A binder for this site has to cover a mostly greasy surface, formed by aliphatic and aromatic side chains on the target's helices, without ignoring the threonines and loop backbone that interrupt it. Oily side chains can bury the first kind of surface, but the polar groups need partners of their own. The target was a toprim domain-containing protein from Pseudomonas; toprim domains are best known from topoisomerases and primases.

Target sequence: YSPTIVLTHVAANEGDKAGIRKGMTYKGDGWEPTGQTYEKNDRVYIVEGIFHAIALWLAGYKVIASISANNFPWRILEENKGKLITWIIALDDDPAAHAVIPKYLAGIRKRGEIGWVA

Starting minibinder sequence: MEKINKKEYLKLRKEFREKMKIFAKFAKKGMSNMSEKDLEELENLLEELTKMRNIKIDYRKENQ

This is the structural model for those sequences.
């Protein structure tokens, strides 16, 4: 439940950025803080790295970690359509992230949802 | 549920910011570069930060 338990699980998988929850898939999934809910008018940050996600969560934000620049949490977005959630793309400042950000932003908006780039 | 006054809350915010700086050093180092001792320290730090987060959230709810 706590970020400490999640982080310990990552450490046990050494060198594996995607291993926080067994069975987690890249196809529309992402890492979510245990117990996080999605409510009307929420702002949800989407970051790549788990440490960034933990830092934002500790600061009181709602967050999802994509784990990879080539993955976006479409399943979570689609499950929460119509809640007027603002999905804030805050991926790492590197070429891989810059290459995909316009595609993800367009994808959010094509689905009739609210997207923003931090 | 721990209740605190405004003076204690402001002190908690200061302590939280300082501990977040330490967390940032671990994040910059990366999981693959952490010793067993580093991991233990990080786990203890995260436990403390989580408690502070929850107290801060509770304070804001009761003082809105």
């Amino acid at each position: 439940y706590s970020p400490t338990i999640v982080l310990t699980h990552v450490a046990a998988n050494e060198g594996d950025k995607a291993g926080i929850r067994k069975g987690m898939t890249y196809k529309g999934d992402g890492w979510e803080p245990t117990g996080q809910t999605y409510e009307k008018n929420d702002r949800v940050y989407i970051v790549e790295g788990i440490f960034h996600a933990i830092a934002l969560w500790l600061a009181g934000y709602k967050v999802i970690a994509s784990i990879s620049a080539n993955n976006f949490p479409w399943r979570i977005l689609e499950e929460n359509k119509g809640k007027l959630i603002t999905w804030i793309i805050a991926l790492d400042d590197d070429p891989a992230a810059h290459a995909v950000i316009p595609k993800y932003l367009a994808g959010i908006r094509k689905r009739g949802e609210i997207g923003w780039v931090a | 549920m721990e209740k605190i006054n405004k003076k204690e809350y402001l002190k908690l915010r200061k302590e939280f910011r300082e501990k977040m700086k330490i967390f940032a050093k671990f994040a910059k180092k990366g999981m693959s570069n952490m010793s067993e001792k580093d991991l233990e320290e990080l786990e203890n730090l995260l436990e403390e930060l989580t408690k502070m987060r929850n107290i801060k959230i509770d304070y804001r709810k009761e003082n809105q």

On the target, the helices offered P3, T4, L7, T8, A11 and E14 on one side and I50, F51, I54, W57 and L58 on the other, with T34, G60 and Y61 in loops. The binder answered with two helices and the loop between them. From its helix 1, F16, M20, F23 and A27 covered L58, F51 and neighbors. M31 in the loop reached V10, A11 and F51. From helix 2, L42 and L46 met L7, E43 met T4, L49 met L58, T50 met W57, and R53 hydrogen-bonded to the backbone of W57.

Nothing here was measured in a laboratory: the structures were modelled, and a structure prediction model's interface score was used to judge each effect. The starting design was the first template, and a swap joined the template only if it improved the prediction.

Step one made two swaps on helix 2, E43->F and L49->R. The pair was expected to be a far weaker binder, so the template stayed as it was. E43 had rested against the target's T4 and L49 against its L58; with the swaps, the model could not settle on a placement. A likely reason is that arginine brought charge to oily L58 while phenylalanine removed it beside polar T4.

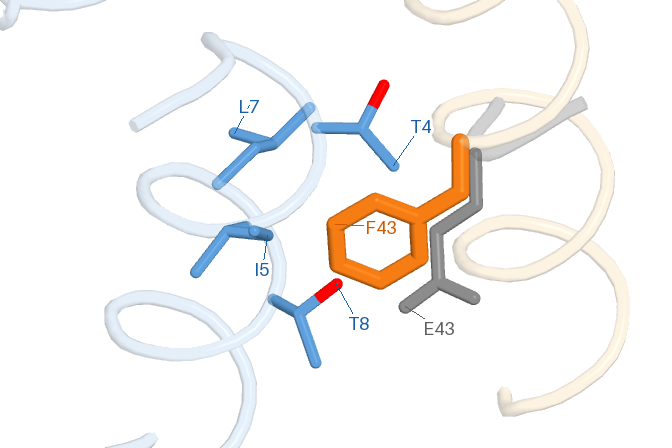
E43->F, with the old side chain in gray, the new one in orange and target residues T4, I5, L7 and T8 in blue. Only one of the repeated predictions is pictured each time, with dashes for its possible hydrogen bonds; the text goes by what most predictions agree on, which may be fewer bonds.

Step two tried L49->W and R53->K, again on helix 2. This was expected to reduce affinity greatly, and neither swap was kept. L49 had covered the target's L58, and R53 had paired with the backbone of W57 while lying against W57 and L58. No dependable placement remained. Tryptophan is much bulkier than leucine, and lysine has fewer hydrogen-bonding groups than arginine; either difference might have contributed.

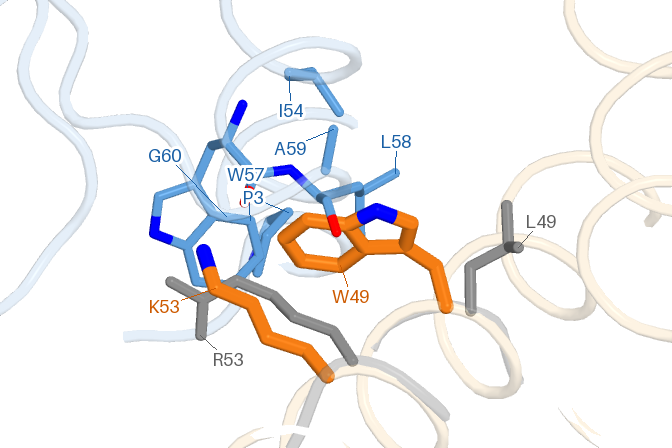
L49->W and R53->K, the variant laid onto the earlier pose, near target residues W57, L58 and G60.

Step three paired E47->A with T50->G, both on helix 2. The result was expected to be a far weaker binder, and the template was unchanged. E47 had no lasting contact with the target, whereas T50 touched W57. Glycine has no side chain to offer W57 and tends to loosen a helix, which may be why the predicted placement became unreliable, though E47->A could also have played a part.

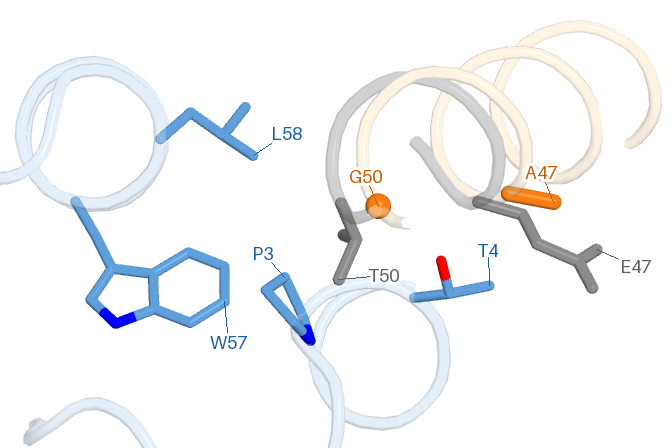
E47->A and T50->G, the variant laid onto the earlier pose, near target residues T4, W57 and L58.

Step four used gentler changes at two familiar positions, E43->Q and L49->I. Affinity was still expected to fall sharply, and the template stood. Glutamine is close to glutamate in size but lacks its negative charge, and isoleucine is as oily as leucine but branched differently. The contacts to T4 and L58 could no longer be placed with confidence. Loss of charge at 43 is one plausible cause, but the pair cannot separate it from the change at 49.

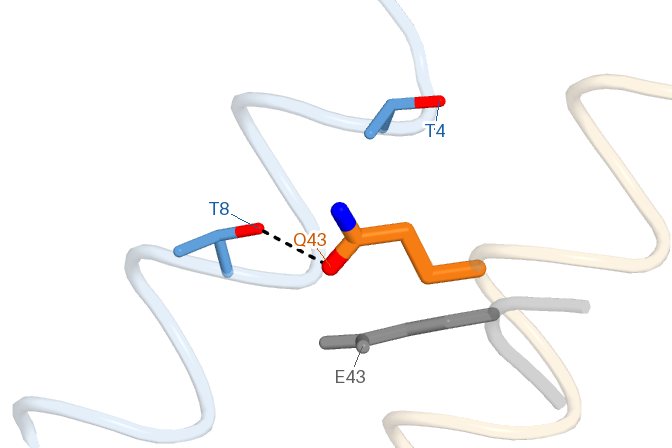
E43->Q beside target residues T4 and T8.

Step five combined F23->V on helix 1 with L46->I on helix 2. Together they were expected to make a stronger binder, and both entered the template. F23 had covered F51, I54 and A55, while V23 only grazed F51 and I54. Position 46 moved from L7 to I54. The binder shifted as a whole: F26 now met F51, M31 met I20, and E36 formed a salt bridge with the target's R21, while M20 let go of A55. The smaller valine may have allowed this resettling, but the two swaps were not tested apart.

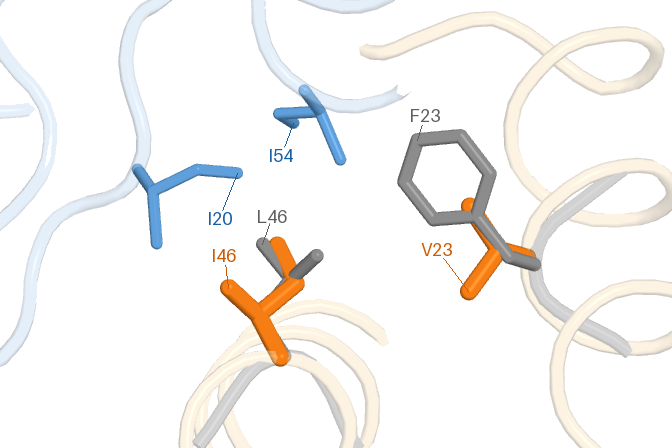
F23->V and L46->I, the old binder laid onto the new pose, near target residues I20 and I54.

Step six swapped I22->V on helix 1 and E36->S at the start of helix 2. This pair, too, was expected to enhance affinity, and both swaps were carried forward. Residue 22 had no lasting target contact before or after. S36 gave up the salt bridge to R21, and L42 lost its contact with I20 as the pose shifted again. The listed contacts do not explain the gain; they suggest only that the salt bridge was not essential.

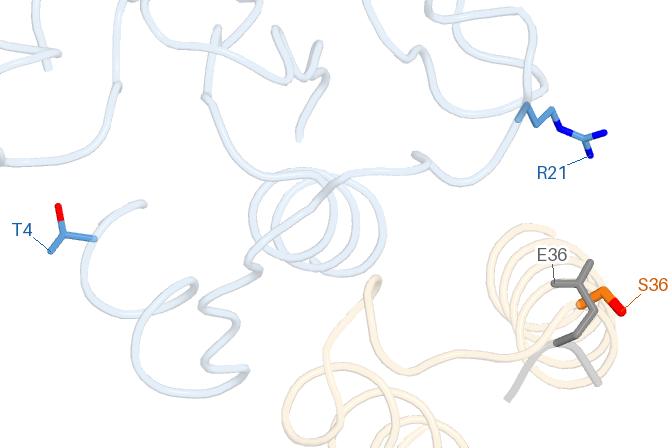
E36->S near target residues T4 and R21.

Step seven tried F26->I on helix 1 and E43->V on helix 2. The variant was expected to be a far weaker binder, so neither swap was kept. F26 had been lying against the target's F51. E43 had no steady contact in this particular template, yet the altered pair left the model without a trustworthy placement. Isoleucine lacks the aromatic ring that F26 offered F51, and valine lacks glutamate's charge; which mattered more is unknown.

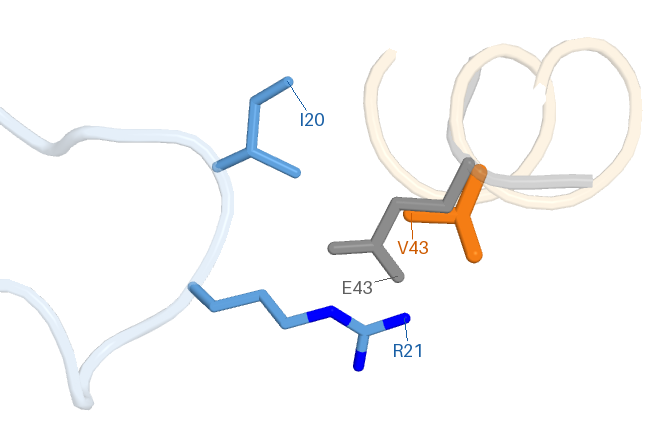
E43->V, the variant laid onto the earlier pose, near target residues I20 and R21.

Step eight joined M20->Q on helix 1 to I46->V on helix 2. It was expected to be a stronger binder than the template, and both swaps were adopted. M20 had pressed against the target's L58, while Q20 only brushed it. V46 kept the contact with I54 using a slightly smaller side chain. Since contact was reduced at one position and held at the other, the contacts do not account for the improvement.

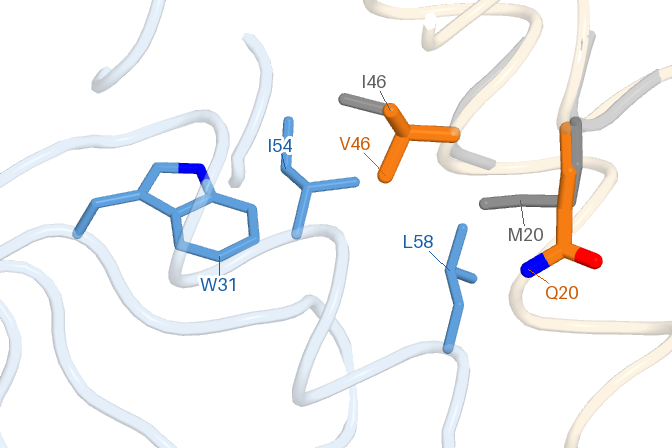
M20->Q and I46->V, the old binder laid onto the new pose, near target residues W31, I54 and L58.

Step nine put methionine back with Q20->M and added M31->L in the loop. It was expected to reduce affinity, and the template held. M20 regained L58, and L31 kept A11, I50 and F51 while adding E14. Elsewhere L42 gained L7 and R53 gained L58, but R53 lost its hydrogen bonds to the backbone of G60 and Y61. That polar loss may have outweighed the extra oily contact.

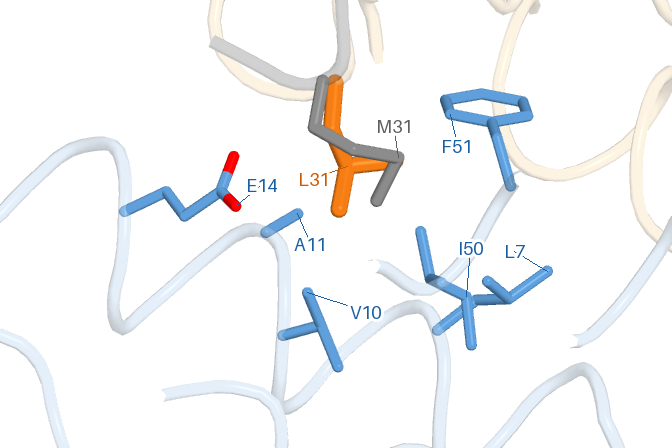
M31->L near target residues L7, A11, E14, I50 and F51.

Step ten changed two helix 2 residues, E43->Y and R53->A. The pair was expected to bind far more weakly, and the template was retained. By now E43 touched T4 and L7 and hydrogen-bonded to T8, while R53 bonded to the backbone of W57, G60 and Y61. No firm placement survived. Alanine cannot make R53's side-chain hydrogen bonds, and tyrosine is bulky and uncharged, so either swap could have done harm.

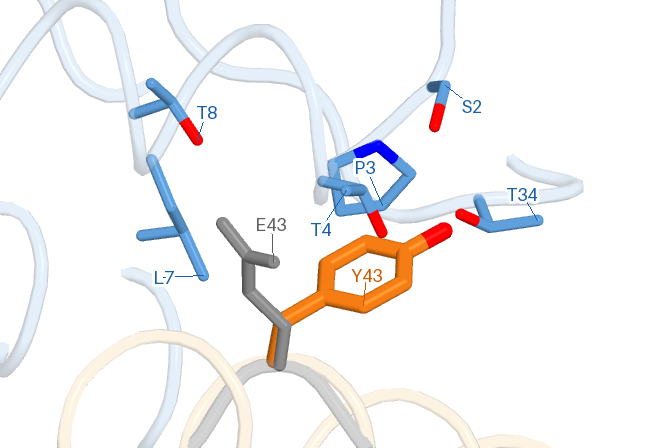
E43->Y, the variant laid onto the earlier pose, near target residues T4, L7, T8 and T34.

Step eleven enlarged one residue and altered another, with F16->W on helix 1 and L42->Y on helix 2. Affinity was expected to drop greatly, and the template did not change. F16 had rested on the target's L58 and L42 on its F51. Neither replacement could be placed reliably. Tryptophan's extra bulk and the polar hydroxyl of tyrosine are possible reasons, with no way to divide the blame.

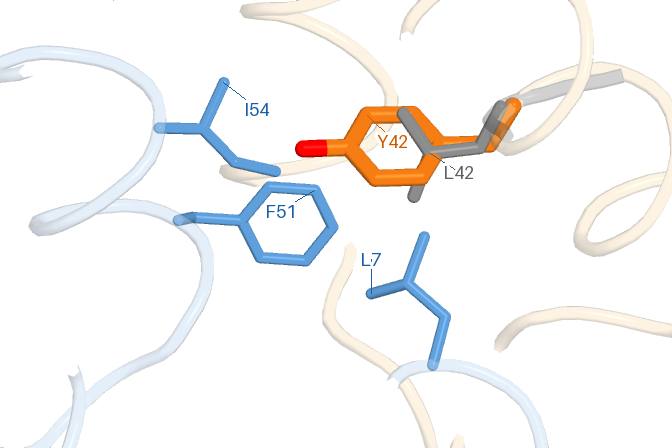
L42->Y, the variant laid onto the earlier pose, near target residues L7, F51 and I54.

Step twelve paired A27->V on helix 1 with L49->A on helix 2. This was expected to be a far weaker binder, and both swaps were dropped. A27 had lain against F51 and L49 against L58. The model lost a confident placement. Alanine offers L58 much less oily surface than leucine, while valine adds bulk facing F51; the two effects remain entangled.

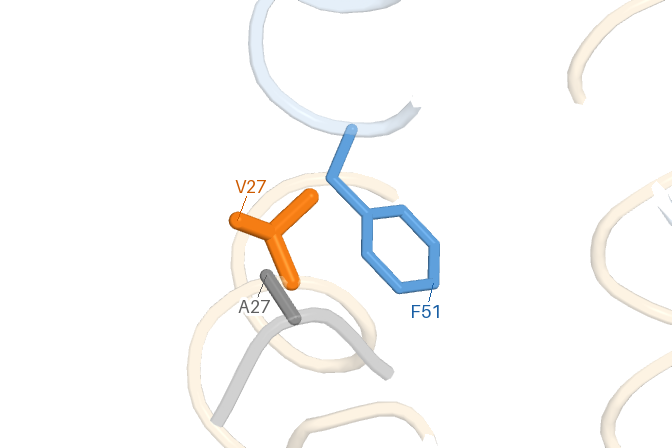
A27->V near target residue F51.

Step thirteen again made Q20->M on helix 1, now with Q64->S at the binder's loose C-terminal end. It was expected to be a weaker binder, so the template kept Q20 and Q64. M20 pressed on L58 once more and R53 also gained L58, while residue 64 had no lasting contact in either form. More contact did not mean a better prediction, and the contacts do not say why.

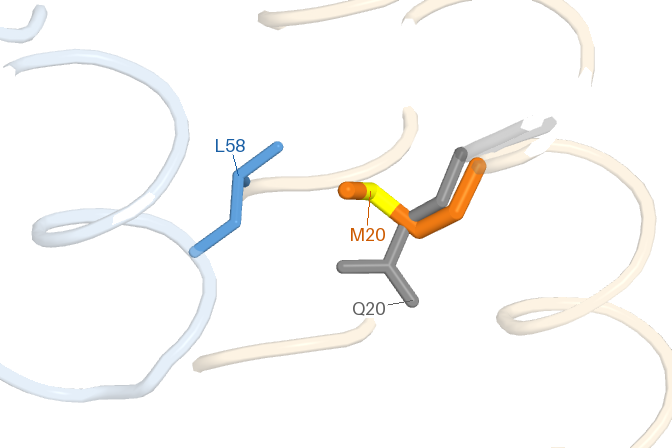
Q20->M beside target residue L58.

Step fourteen tried A27->G on helix 1 and M31->L in the loop. Affinity was expected to stay about the same, and the template was not replaced. G27 only skimmed F51, where A27 had rested on it. L31 held A11, I50 and F51 and added V10 and E14. Leucine's added contacts may have offset what glycine gave up.

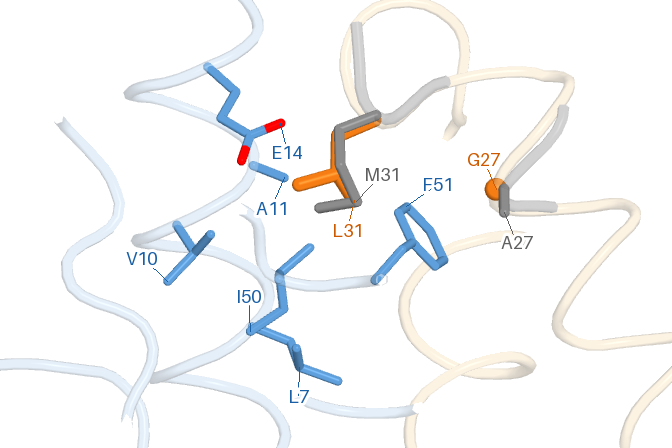
A27->G and M31->L near target residues V10, A11, E14, I50 and F51.

Step fifteen made E43->D and V46->I, both on helix 2. The variant was expected to bind about as well as the template, which stayed in place. D43 kept T4 and L7 but lost the hydrogen bond to T8, and I46 still covered I54. Aspartate is shorter than glutamate but keeps the negative charge, which may be why the change was tolerated.

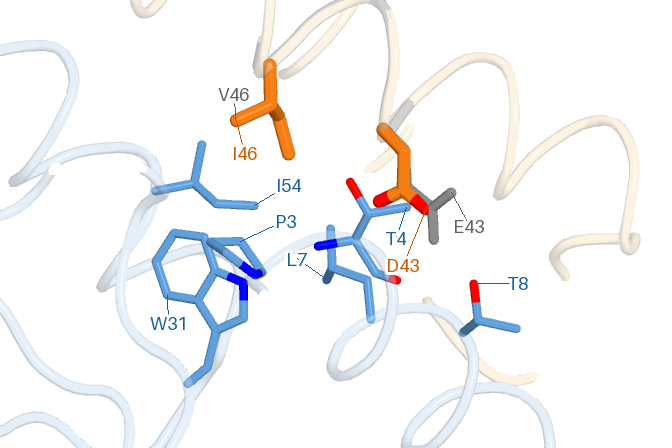
E43->D and V46->I near target residues T4, L7, T8 and I54.

Step sixteen swapped L39->F and I57->V on helix 2. It was expected to reduce affinity, and neither swap was kept. L39 had touched the target's A11, but F39 found no steady partner; V57 lost a faint contact with G60. The pose shifted, costing F16 its contact with L58, E43 its contact with L7, and R53 its bond to the backbone of G60. L42 gained I54 and R53 gained L58. Phenylalanine may simply have been too large beside A11.

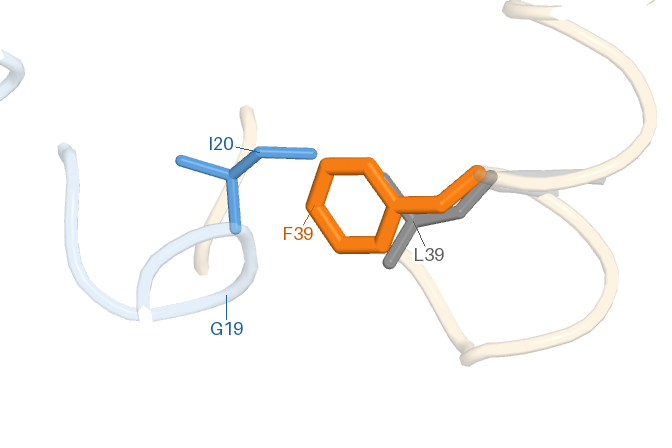
L39->F, the old binder laid onto the new pose, near target residues G19 and I20.

Step seventeen tried E43->I and V46->G on helix 2. The pair was expected to be a far weaker binder, and the template remained. E43 had held T4, L7 and T8, and V46 had covered I54. With both replaced, no placement was convincing. Isoleucine has no charge or hydrogen-bonding group for T8, and glycine has no side chain for I54.

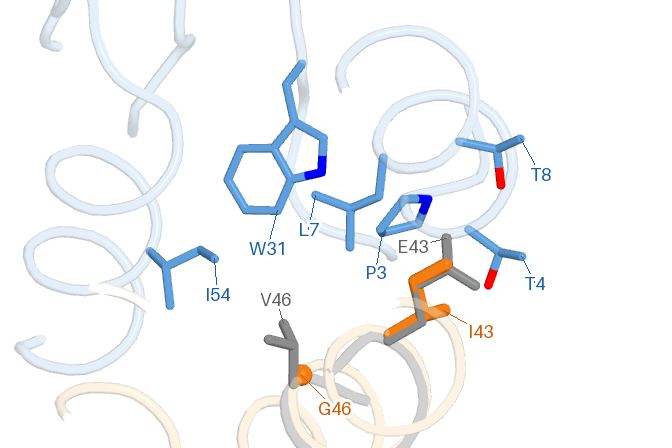
E43->I and V46->G, the variant laid onto the earlier pose, near target residues T4, L7, T8 and I54.

Step eighteen combined F26->K on helix 1 with E43->V on helix 2. It was expected to reduce affinity greatly, so the template was unchanged. F26 had rested on F51, and E43 had its contacts with T4, L7 and T8. The model again gave no reliable placement. Lysine sets a charge against an aromatic residue, and valine removes one beside the threonines; both are plausible causes.

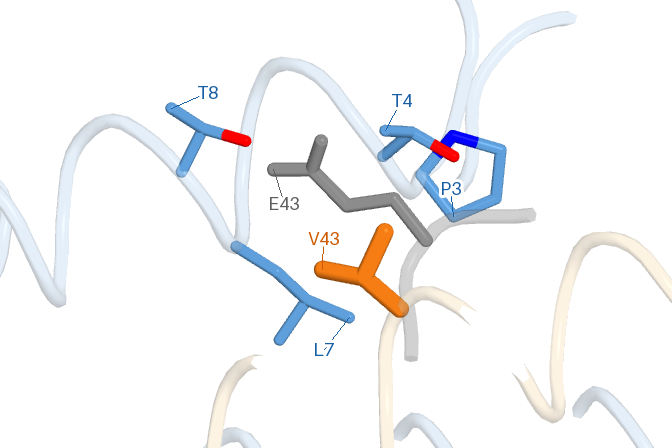
E43->V near target residues T4, L7 and T8.

The best design overall was the template formed at step eight, carrying M20->Q, I22->V, F23->V, E36->S and L46->V relative to the start. It was expected to be a far stronger binder than the starting design, with a confidently modelled interface.

Final minibinder sequence: MEKINKKEYLKLRKEFREKQKVVAKFAKKGMSNMSSKDLEELENLVEELTKMRNIKIDYRKENQ

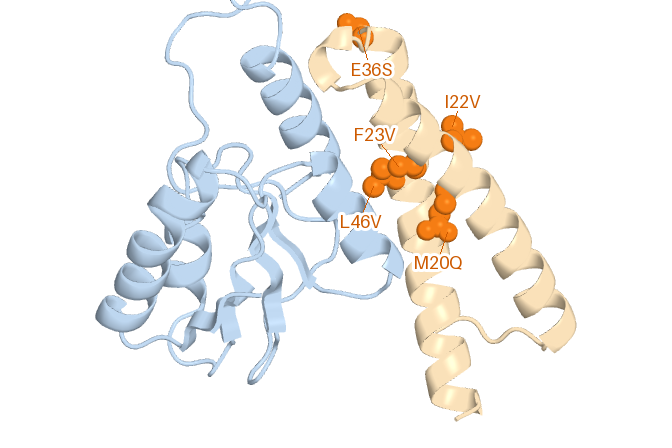
The whole final complex, with the target in pale blue, the binder in pale orange and the side chains that differ from the start as orange spheres.

What the predictions favor for this target is an oily core with a few well-placed polar contacts. F16 and L49 cover L58, F26, A27 and L42 cover F51, and M31 spans A11, I50 and F51. At 49, arginine, tryptophan, isoleucine and alanine all came out far worse, always alongside another swap, so leucine is the safest choice. At 46, valine or isoleucine facing I54 did well, while glycine appeared only in a failed pair. At 39, leucine beside A11 looks preferable to phenylalanine, and at 31 leucine may serve as well as methionine.

Position 43 favors an acid near T4 and T8. Glutamate was best and aspartate was tolerated, whereas phenylalanine, glutamine, valine, tyrosine and isoleucine all belonged to far weaker pairs. R53 is best kept as arginine for the backbone of W57, G60 and Y61, since lysine and alanine both appeared in poor pairs. T50, which touches and hydrogen-bonds to W57, is also better kept than replaced by glycine. At 20, glutamine is favored: both returns to methionine were predicted weaker despite more contact with L58. The predictions therefore advise against uncharged residues at 43, charge or altered shape at 49, and adding oily contact for its own sake. Because nearly every swap came with a partner, these are leanings to test one at a time.